Biochemist: The target is a DUF2147 domain-containing protein from Gammaproteobacteria: MPKKLLLLSLLSWITSDFALAGTYEWTSAYTQGVEEHLVDDGNGNELNISCPDYDAGPVTAYAGIRGKQYSSDKGDGFDVIVDGTTYSNPFFTDCHACGANFPGFWAALRKANNLQISAEGKTVKLPTKNLKKVLLPYSDKQNICRSAW

The starting design is an 88-residue minibinder: GPPKKIVTLSKDKDGNKSAEISTNDESLKNIELDEEKIFEKAYESMKKLYDLLKKILEKQGVKYNIKIIMQVKEDGSMKIILIIIPEN

Backbone model:
């Protein structure tokens, strides 16, 4: 069995346990050099922030919006609305302006009281419970969620 | 299903610690983990905890894939779920 298929099997198994841990509150996970921060509401709405370790790449994210998945690095991605401010596909950081704006977005996200995600004309609200504890300040030495620039 | 060991460690808001351990494979019952050291490293970072666990498990003679799940609550309580699966 190829290692990639084994990893997918592990993720499926872990995702089952993780759904209970992540429902309605922000949760972190770490395996094989990837740190994740995620939340879901049990209704097909979710945000997963994936942060490669060891300088293996920039942050990426995927969102679930009413059960449909959107990736920050595919197509138009998804927008994030933090306390009424809209950030256009902010987890895509692989351009100079995109990367330069990411620390400011991250700072806003950490402090969110009202968090929404949007794609294809759909907007949903996400829980923010434990968010400030789970996301470290961008400049924190332990934070590995970095822009490409 | 595939062999695995799940260790759930909790620290409540008053600092009281507890552990729950389950496994579906007899060979995984003898894996020994130091709860105090796990909480100590989790406070530092998930990466440092992962590296510690890799070292401990490698010394026990079998390679393992490890996933750490952590919930840190506003009231100061913490929950850590360790999922340990032998690597083939």
């Amino acid at each position: 069995m190829p290692k990639k298929l084994l990893l997918l099997s592990l993720l499926s198994w872990i995702t089952s346990d993780f759904a209970l841990a992540g429902t309605y509150e922000w949760t972190s996970a770490y395996t094989q050099g990837v740190e994740e921060h995620l939340v879901d509401d049990g209704n097909g709405n979710e945000l997963n922030i994936s942060c490669p370790d060891y300088d293996a790449g920039p942050v990426t994210a995927y969102a679930g919006i009413r059960g449909k998945q959107y990736s920050s690095d595919k197509g138009d991605g998804f927008d994030v609305i933090v306390d009424g401010t809209t950030y256009s596909n902010p987890f895509f950081t692989d351009c100079h302006a995109c990367g330069a704006n990411f620390p400011g977005f991250w700072a806003a996200l950490r402090k969110a009281n009202n968090l929404q995600i949007s794609a294809e004309g759909k907007t949903v609200k996400l829980p923010t419970k434990n968010l400030k504890k789970v996301l470290l300040p961008y400049s924190d030495k332990q934070n590995i969620c970095r822009s490409a620039w | 299903g595939p062999p695995k060991k799940i260790v759930t460690l909790s620290k409540d808001k008053d600092g009281n610690k507890s552990a729950e351990i389950s496994t579906n494979d007899e060979s995984l019952k003898n894996i020994e983990l130091d709860e105090e050291k796990i909480f100590e490293k989790a406070y530092e970072s998930m990466k440092k905890l992962y590296d510690l666990l890799k070292k401990i498990l490698e010394k026990q003679g079998v390679k393992y894939n490890i996933k750490i799940i952590m919930q840190v609550k506003e009231d100061g309580s913490m929950k850590i779920i360790l999922i340990i699966i032998p690597e083939n």

Where do they meet?

Structural biologist: The binder's third strand pairs with a target strand, making backbone hydrogen bonds to Ser28, Tyr30 and Thr31. Its second helix covers target Tyr30, near Asp53 and Tyr54. The end of the binder strand and the following loop reach target Glu25, Asn130 and Lys133. All structures and outcomes here are computed, not measured.

Biochemist: Binder Gln71, on the pairing strand, rests against target Thr27 and hydrogen bonds to it and Glu25. Evaluate Q71L: better, worse or equivalent?

Structural biologist: Equivalent, by prediction, so glutamine stays. The pose shifts, and leucine lies against both target residues without hydrogen bonding. Packing may make up for the lost bonds.

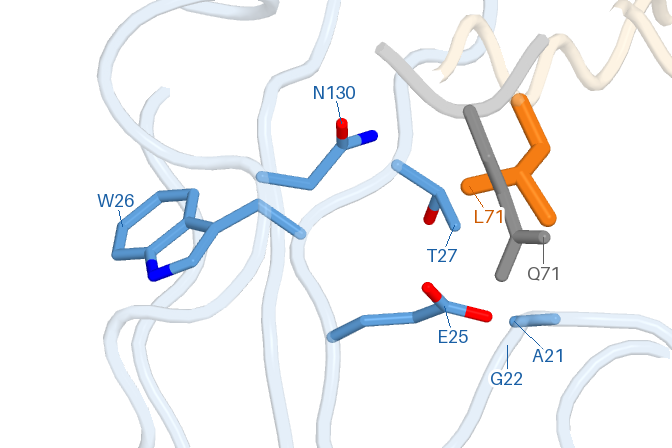
Q71L, with the old side chain gray, the new one orange and target residues, including Glu25, Thr27 and Asn130, blue. Each close-up shows one of several predicted models, with close polar atoms joined by dashes; the text counts only contacts that most of the models share.

Biochemist: Binder Asp51, in the second helix, has no lasting target contact. Does the D51N mutant gain or lose affinity?

Structural biologist: Neither; predicted affinity is about unchanged, and the swap is dropped. Asparagine finds no partner either. Binder Lys47 gains a salt bridge to target Asp53, without evident benefit.

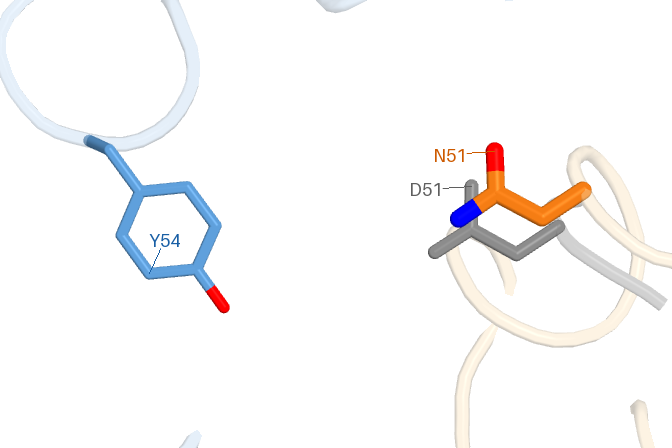
D51N, shown with target Tyr54.

Biochemist: Binder Gly76, in the fourth strand, also lacks a steady contact. My colleague thinks G76D binds more poorly. Is that true?

Structural biologist: No, it is predicted to bind more strongly and becomes the best design so far. Aspartate forms a salt bridge with target Lys133, a likely source of the gain, since glycine offers that charge no side chain. Elsewhere, binder Lys4 gains a bridge to target Asp17, while binder Lys67 loses one to target Glu36.

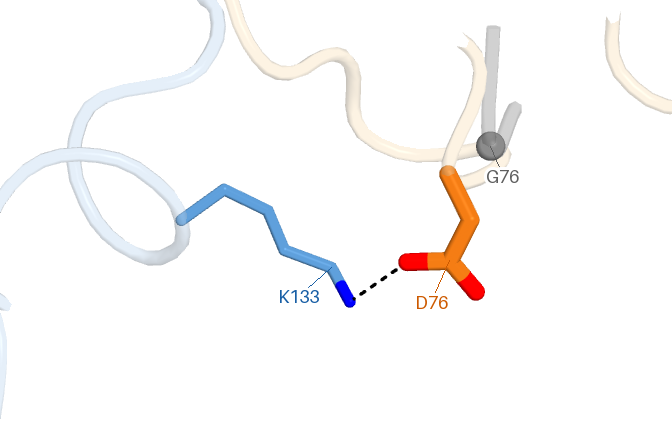
G76D, shown with target Lys133.

Biochemist: Binder Gln71 now touches and hydrogen bonds to just Thr27 on the target. What would you expect from Q71H?

Structural biologist: Expect roughly unchanged binding, so it isn't kept. Histidine still leans on Thr27 but loses the hydrogen bond, and binder Glu74 lets go of target Asn130. The contacts don't explain why those losses cost so little.

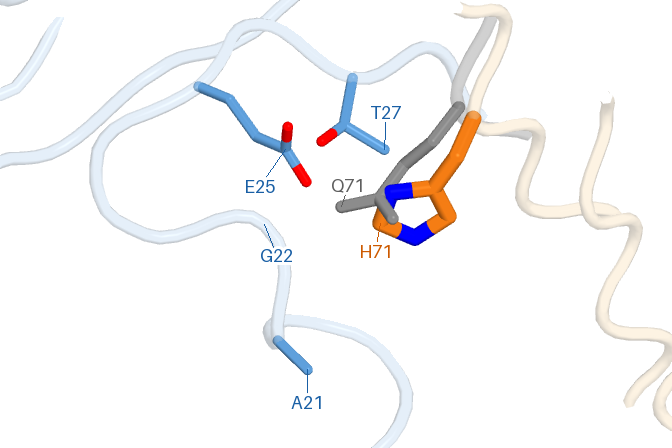
Q71H, shown with target Glu25 and Thr27.

Biochemist: Binder Glu74, in the loop, sits against target Asn130 and hydrogen bonds to it through its own backbone. Will E74A engage the target more strongly?

Structural biologist: No, less strongly in the prediction, and glutamate stays. Alanine only grazes target Asn130 and Lys133. Even the backbone bond goes, suggesting that the glutamate side chain helps position the loop.

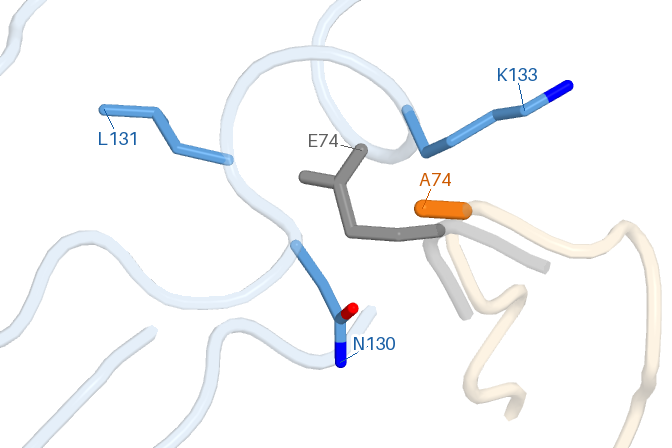
E74A, shown with target Asn130, Leu131 and Lys133.

Biochemist: Binder Glu44, in the first helix, just brushes target Gln142. Is E44R better, worse or equivalent?

Structural biologist: Equivalent as modelled, so it is set aside. Arginine makes the same glancing contact. This position is probably too peripheral for its charge to matter.

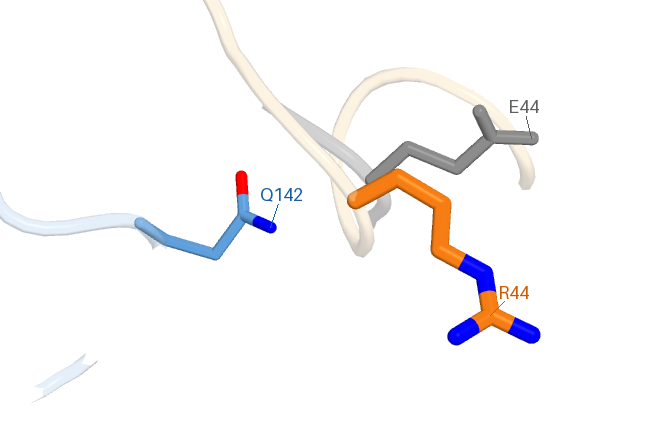
E44R, shown with target Gln142.

Biochemist: In the best design so far, binder Lys47 on the second helix lies against target Tyr30. Tell me whether K47R gains or loses affinity.

Structural biologist: It gains predicted affinity and is carried forward with G76D. Arginine contacts both Tyr30 and Tyr54 on the target and forms a salt bridge with Asp53. Its flat, charged guanidinium group plausibly suits a patch combining aromatic rings with a carboxylate. Binder Lys4 loses its bridge to target Asp17 in this model.

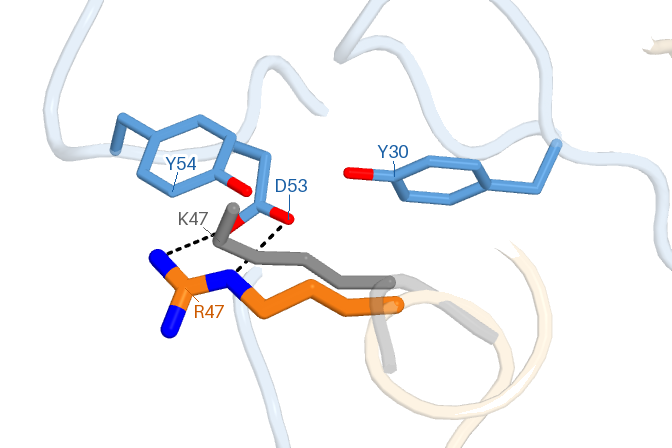
K47R, shown with target Tyr30, Asp53 and Tyr54.

Biochemist: Binder Val72, late in the pairing strand, touches target Lys133. Does V72P weaken binding, as my colleague suspects?

Structural biologist: No, computed binding is stronger, and V72P joins the best design so far. Proline keeps the Lys133 contact and adds target Val134. The extra nonpolar contact may help, as may the ring's restriction of the backbone just before the loop.

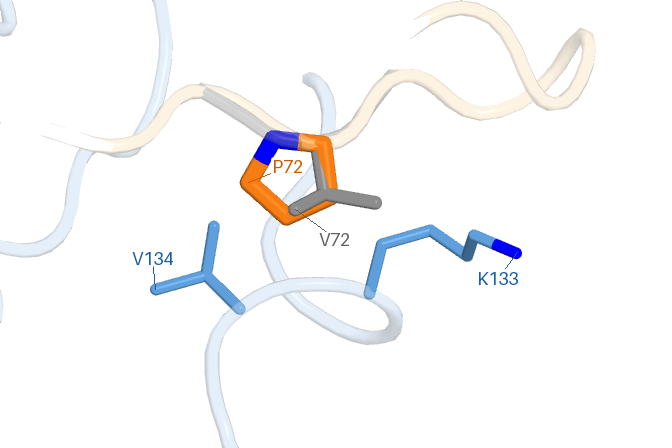
V72P, shown with target Lys133 and Val134.

Biochemist: Binder Glu74 retains its contacts with target Asn130 and now also hydrogen bonds to that residue's backbone. What would you expect from E74H?

Structural biologist: Expect weaker binding, likely, so glutamate remains. Histidine hardly reaches target Asn130 or Lys133, and both hydrogen bonds disappear. Binder Pro72 gains a backbone bond to target Asn130 but leaves Val134. Since histidine and alanine both fall short, glutamate's shape and charge seem to matter more than bulk alone.

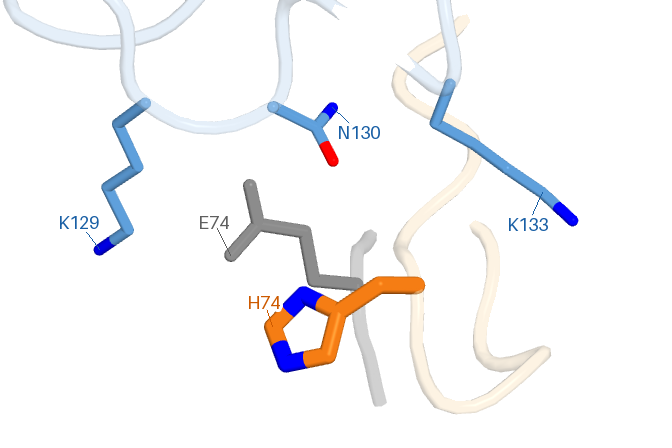
E74H, shown with target Lys129, Asn130 and Lys133.

Biochemist: Binder Lys73 ends the pairing strand with a salt bridge to target Glu25. Will K73E let the binder engage more strongly?

Structural biologist: No, far less strongly, according to the prediction, and the swap is rejected. The bridge vanishes and the pose shifts. Glu73 makes a backbone hydrogen bond to target Lys133, but binder Glu74 loses its bonds to target Asn130, and binder Gln71 stops packing against target Thr27. Repulsion from Glu25 probably unsettles this whole stretch.

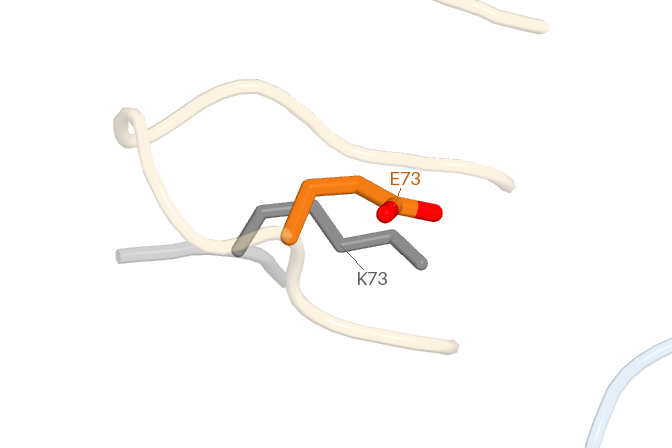
K73E, with the old binder laid onto the new pose.

Biochemist: Binder Met46, in the second helix, lies across target Ser28, Ala29, Tyr30 and Glu35. How does M46I rate: better, worse or equivalent?

Structural biologist: Equivalent in the model, so methionine stays. Isoleucine covers the same residues in a shifted pose. Binder Ser45 picks up target Gln142, while binder Arg47 leaves target Asp53 and Tyr54 for a bridge to Glu35. These gains and losses may cancel.

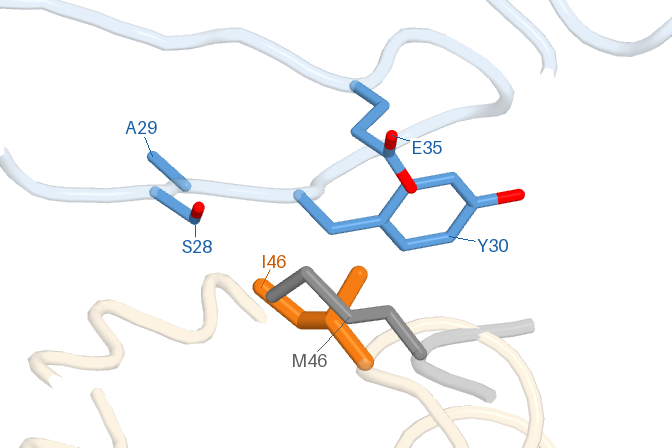
M46I, shown with target Ser28, Ala29, Tyr30 and Glu35.

Biochemist: In the best design so far, binder Lys4, in a loop, again touches target Asp17 and forms a salt bridge with it. Does K4A gain or lose affinity?

Structural biologist: Neither; computed affinity is similar, and lysine is retained. Alanine has no stable target contact, while binder Tyr50 adds packing against target Gln32. The bridge comes and goes between designs, so it probably contributes little.

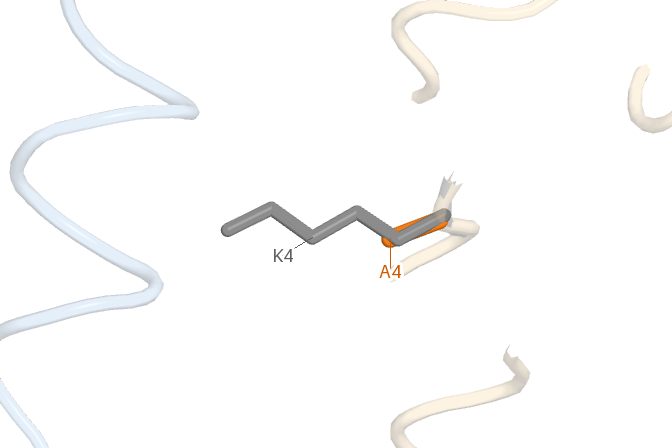
K4A, with the old binder laid onto the new pose.

Biochemist: Binder Ile83, in the fourth strand, rests on target Phe18. My colleague expects the I83V mutant to bind more poorly. Do you agree?

Structural biologist: No, predicted binding is comparable, and the design stays as it is. The shorter valine loses steady contact, while binder Pro2 meets target Trp13. Either the lost contact is minor or the new one compensates.

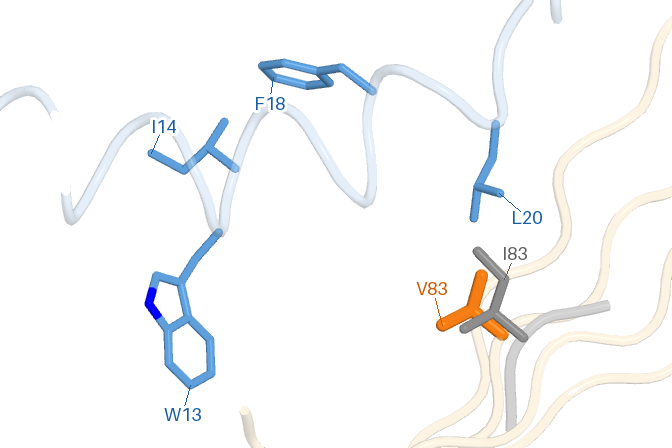
I83V, shown with target Trp13, Ile14, Phe18 and Leu20.

Biochemist: Binder Pro2, in the N-terminal loop, has no consistent partner in the best design so far. What would you expect from P2Y?

Structural biologist: Expect about the same binding, so proline stays. The pose shifts and tyrosine settles against target Leu10 and Ile14. Covering nonpolar surface often helps, and the contacts don't show why it brings no gain here.

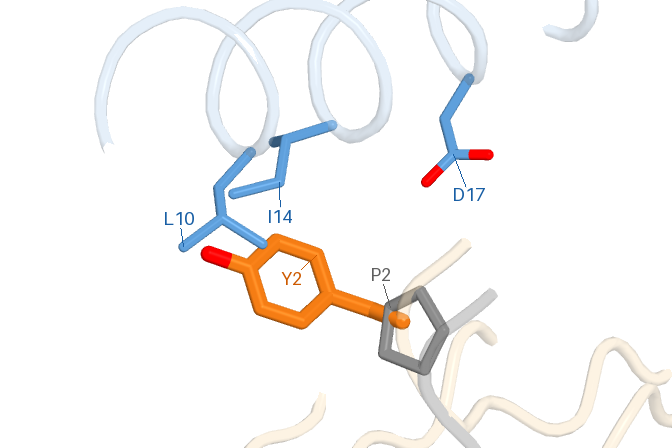
P2Y, shown with target Leu10, Ile14 and Asp17.

Biochemist: Back to binder Met46, over target Ser28, Ala29, Tyr30 and Glu35. Will M46Y engage more strongly?

Structural biologist: No, less strongly as modelled, so it is discarded. Tyrosine loses target Ala29 while keeping the others. A broad, rigid ring probably fits this surface less well than an aliphatic chain.

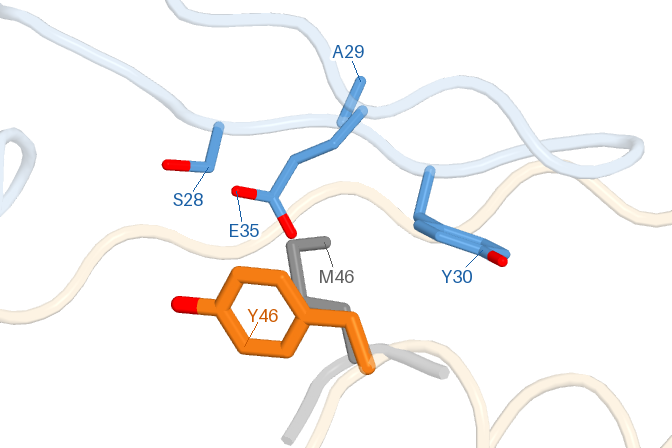
M46Y, shown with target Ser28, Ala29, Tyr30 and Glu35.

Biochemist: Binder Arg47 touches target Tyr30 and Tyr54 and pairs with Asp53. Evaluate R47H: better, worse or equivalent?

Structural biologist: Worse, by prediction, so arginine stays. Histidine hydrogen bonds to Asp53 but gives up the salt bridge and both tyrosines. The pose shifts, and binder Tyr50 loses its hold on target Thr31 and Gln32. Shorter and mostly neutral, histidine apparently cannot span this patch as arginine does.

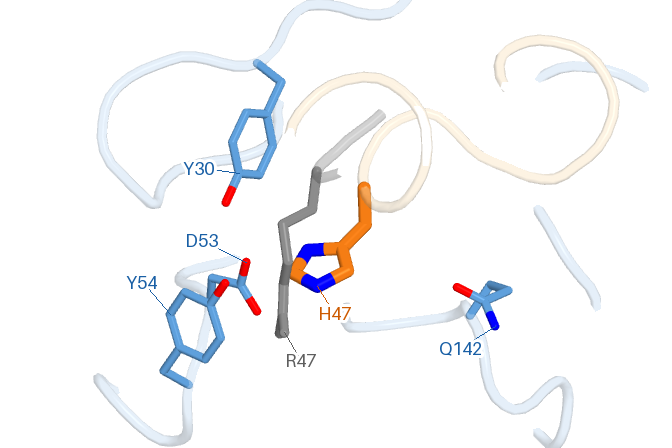
R47H, shown with target Tyr30, Asp53, Tyr54 and Gln142.

Biochemist: Binder Lys67, on the pairing strand, contacts target Ile14 and Thr31. Tell me whether K67L gains or loses affinity.

Structural biologist: Neither; modelled affinity holds about level, and the swap isn't adopted. Leucine keeps target Thr31 and exchanges Ile14 for Leu11. Lysine may serve mainly through its hydrocarbon stem here, which leucine can mimic.

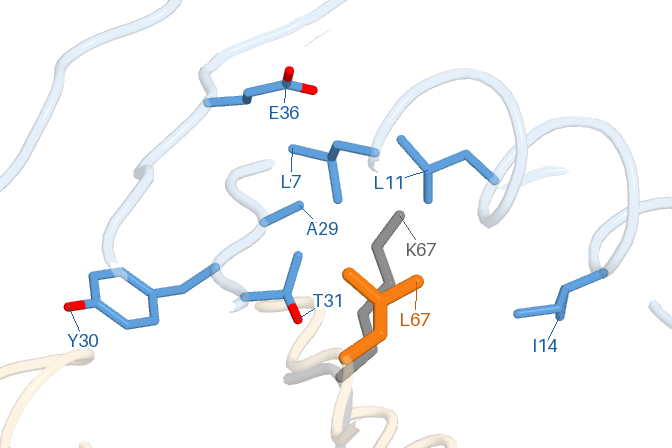
K67L, shown with target Leu11, Ile14, Thr31 and Glu36.

Biochemist: Take binder Met46 again, against target Ser28, Ala29, Tyr30 and Glu35. Does M46L bind more poorly, as my colleague thinks?

Structural biologist: No, predicted binding is comparable, and methionine is kept. Leucine touches only target Tyr30 and Glu35. Losing Ala29 is evidently tolerable, which points to bulk or shape as tyrosine's problem at this position.

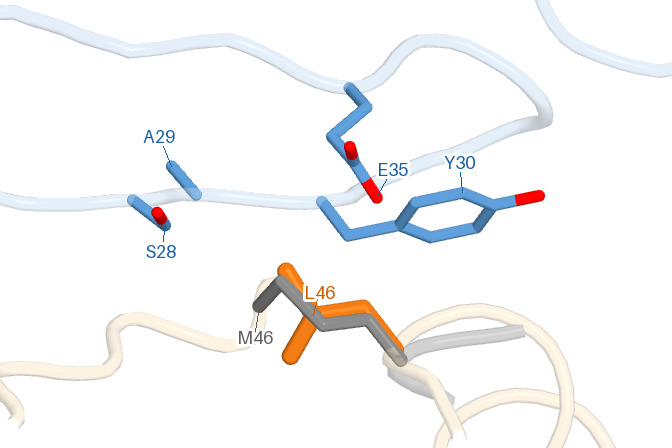
M46L, shown with target Ser28, Ala29, Tyr30 and Glu35.

Biochemist: Which design comes out best overall?

Structural biologist: The K47R/V72P/G76D mutant, predicted to bind far better than the start, with a confidently modelled interface: GPPKKIVTLSKDKDGNKSAEISTNDESLKNIELDEEKIFEKAYESMRKLYDLLKKILEKQGVKYNIKIIMQPKEDDSMKIILIIIPEN

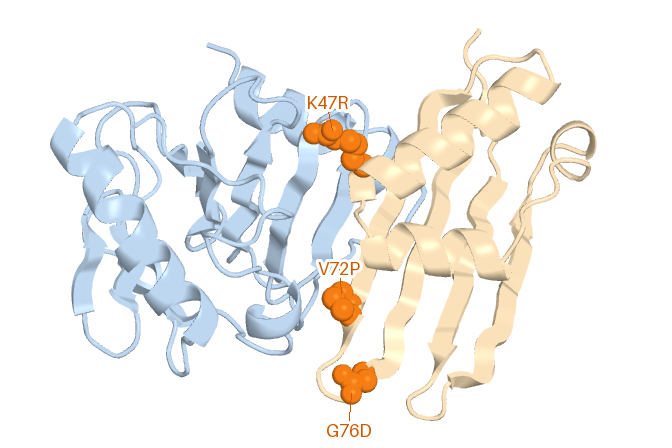
The final complex, with the target pale blue, the binder pale orange and the K47R/V72P/G76D side chains as orange spheres.

Biochemist: So what does this target want from a binder?

Structural biologist: The predictions favor a paired strand with well-matched side chains around it. Binder Ile66, Ile68 and Met70 supply backbone bonds to target Thr31, Tyr30 and Ser28, and binder Tyr50 lies over that strand, though no swap tests those positions.

Among the tested positions, they favor arginine at binder 47 for target Tyr30, Asp53 and Tyr54, and proline at 72 against target Lys133 and Val134. Nearby, they favor lysine at 73 for target Glu25, glutamate at 74 for target Asn130, and aspartate at 76 for target Lys133. Binder position 46 accepts methionine, isoleucine or leucine. The swaps tried at 2, 4, 44, 51, 67, 71 and 83 leave predicted binding about the same, even when contacts change.

The predictions argue against tyrosine at 46, histidine at 47, alanine or histidine at 74 and, most of all, reversing the charge at 73.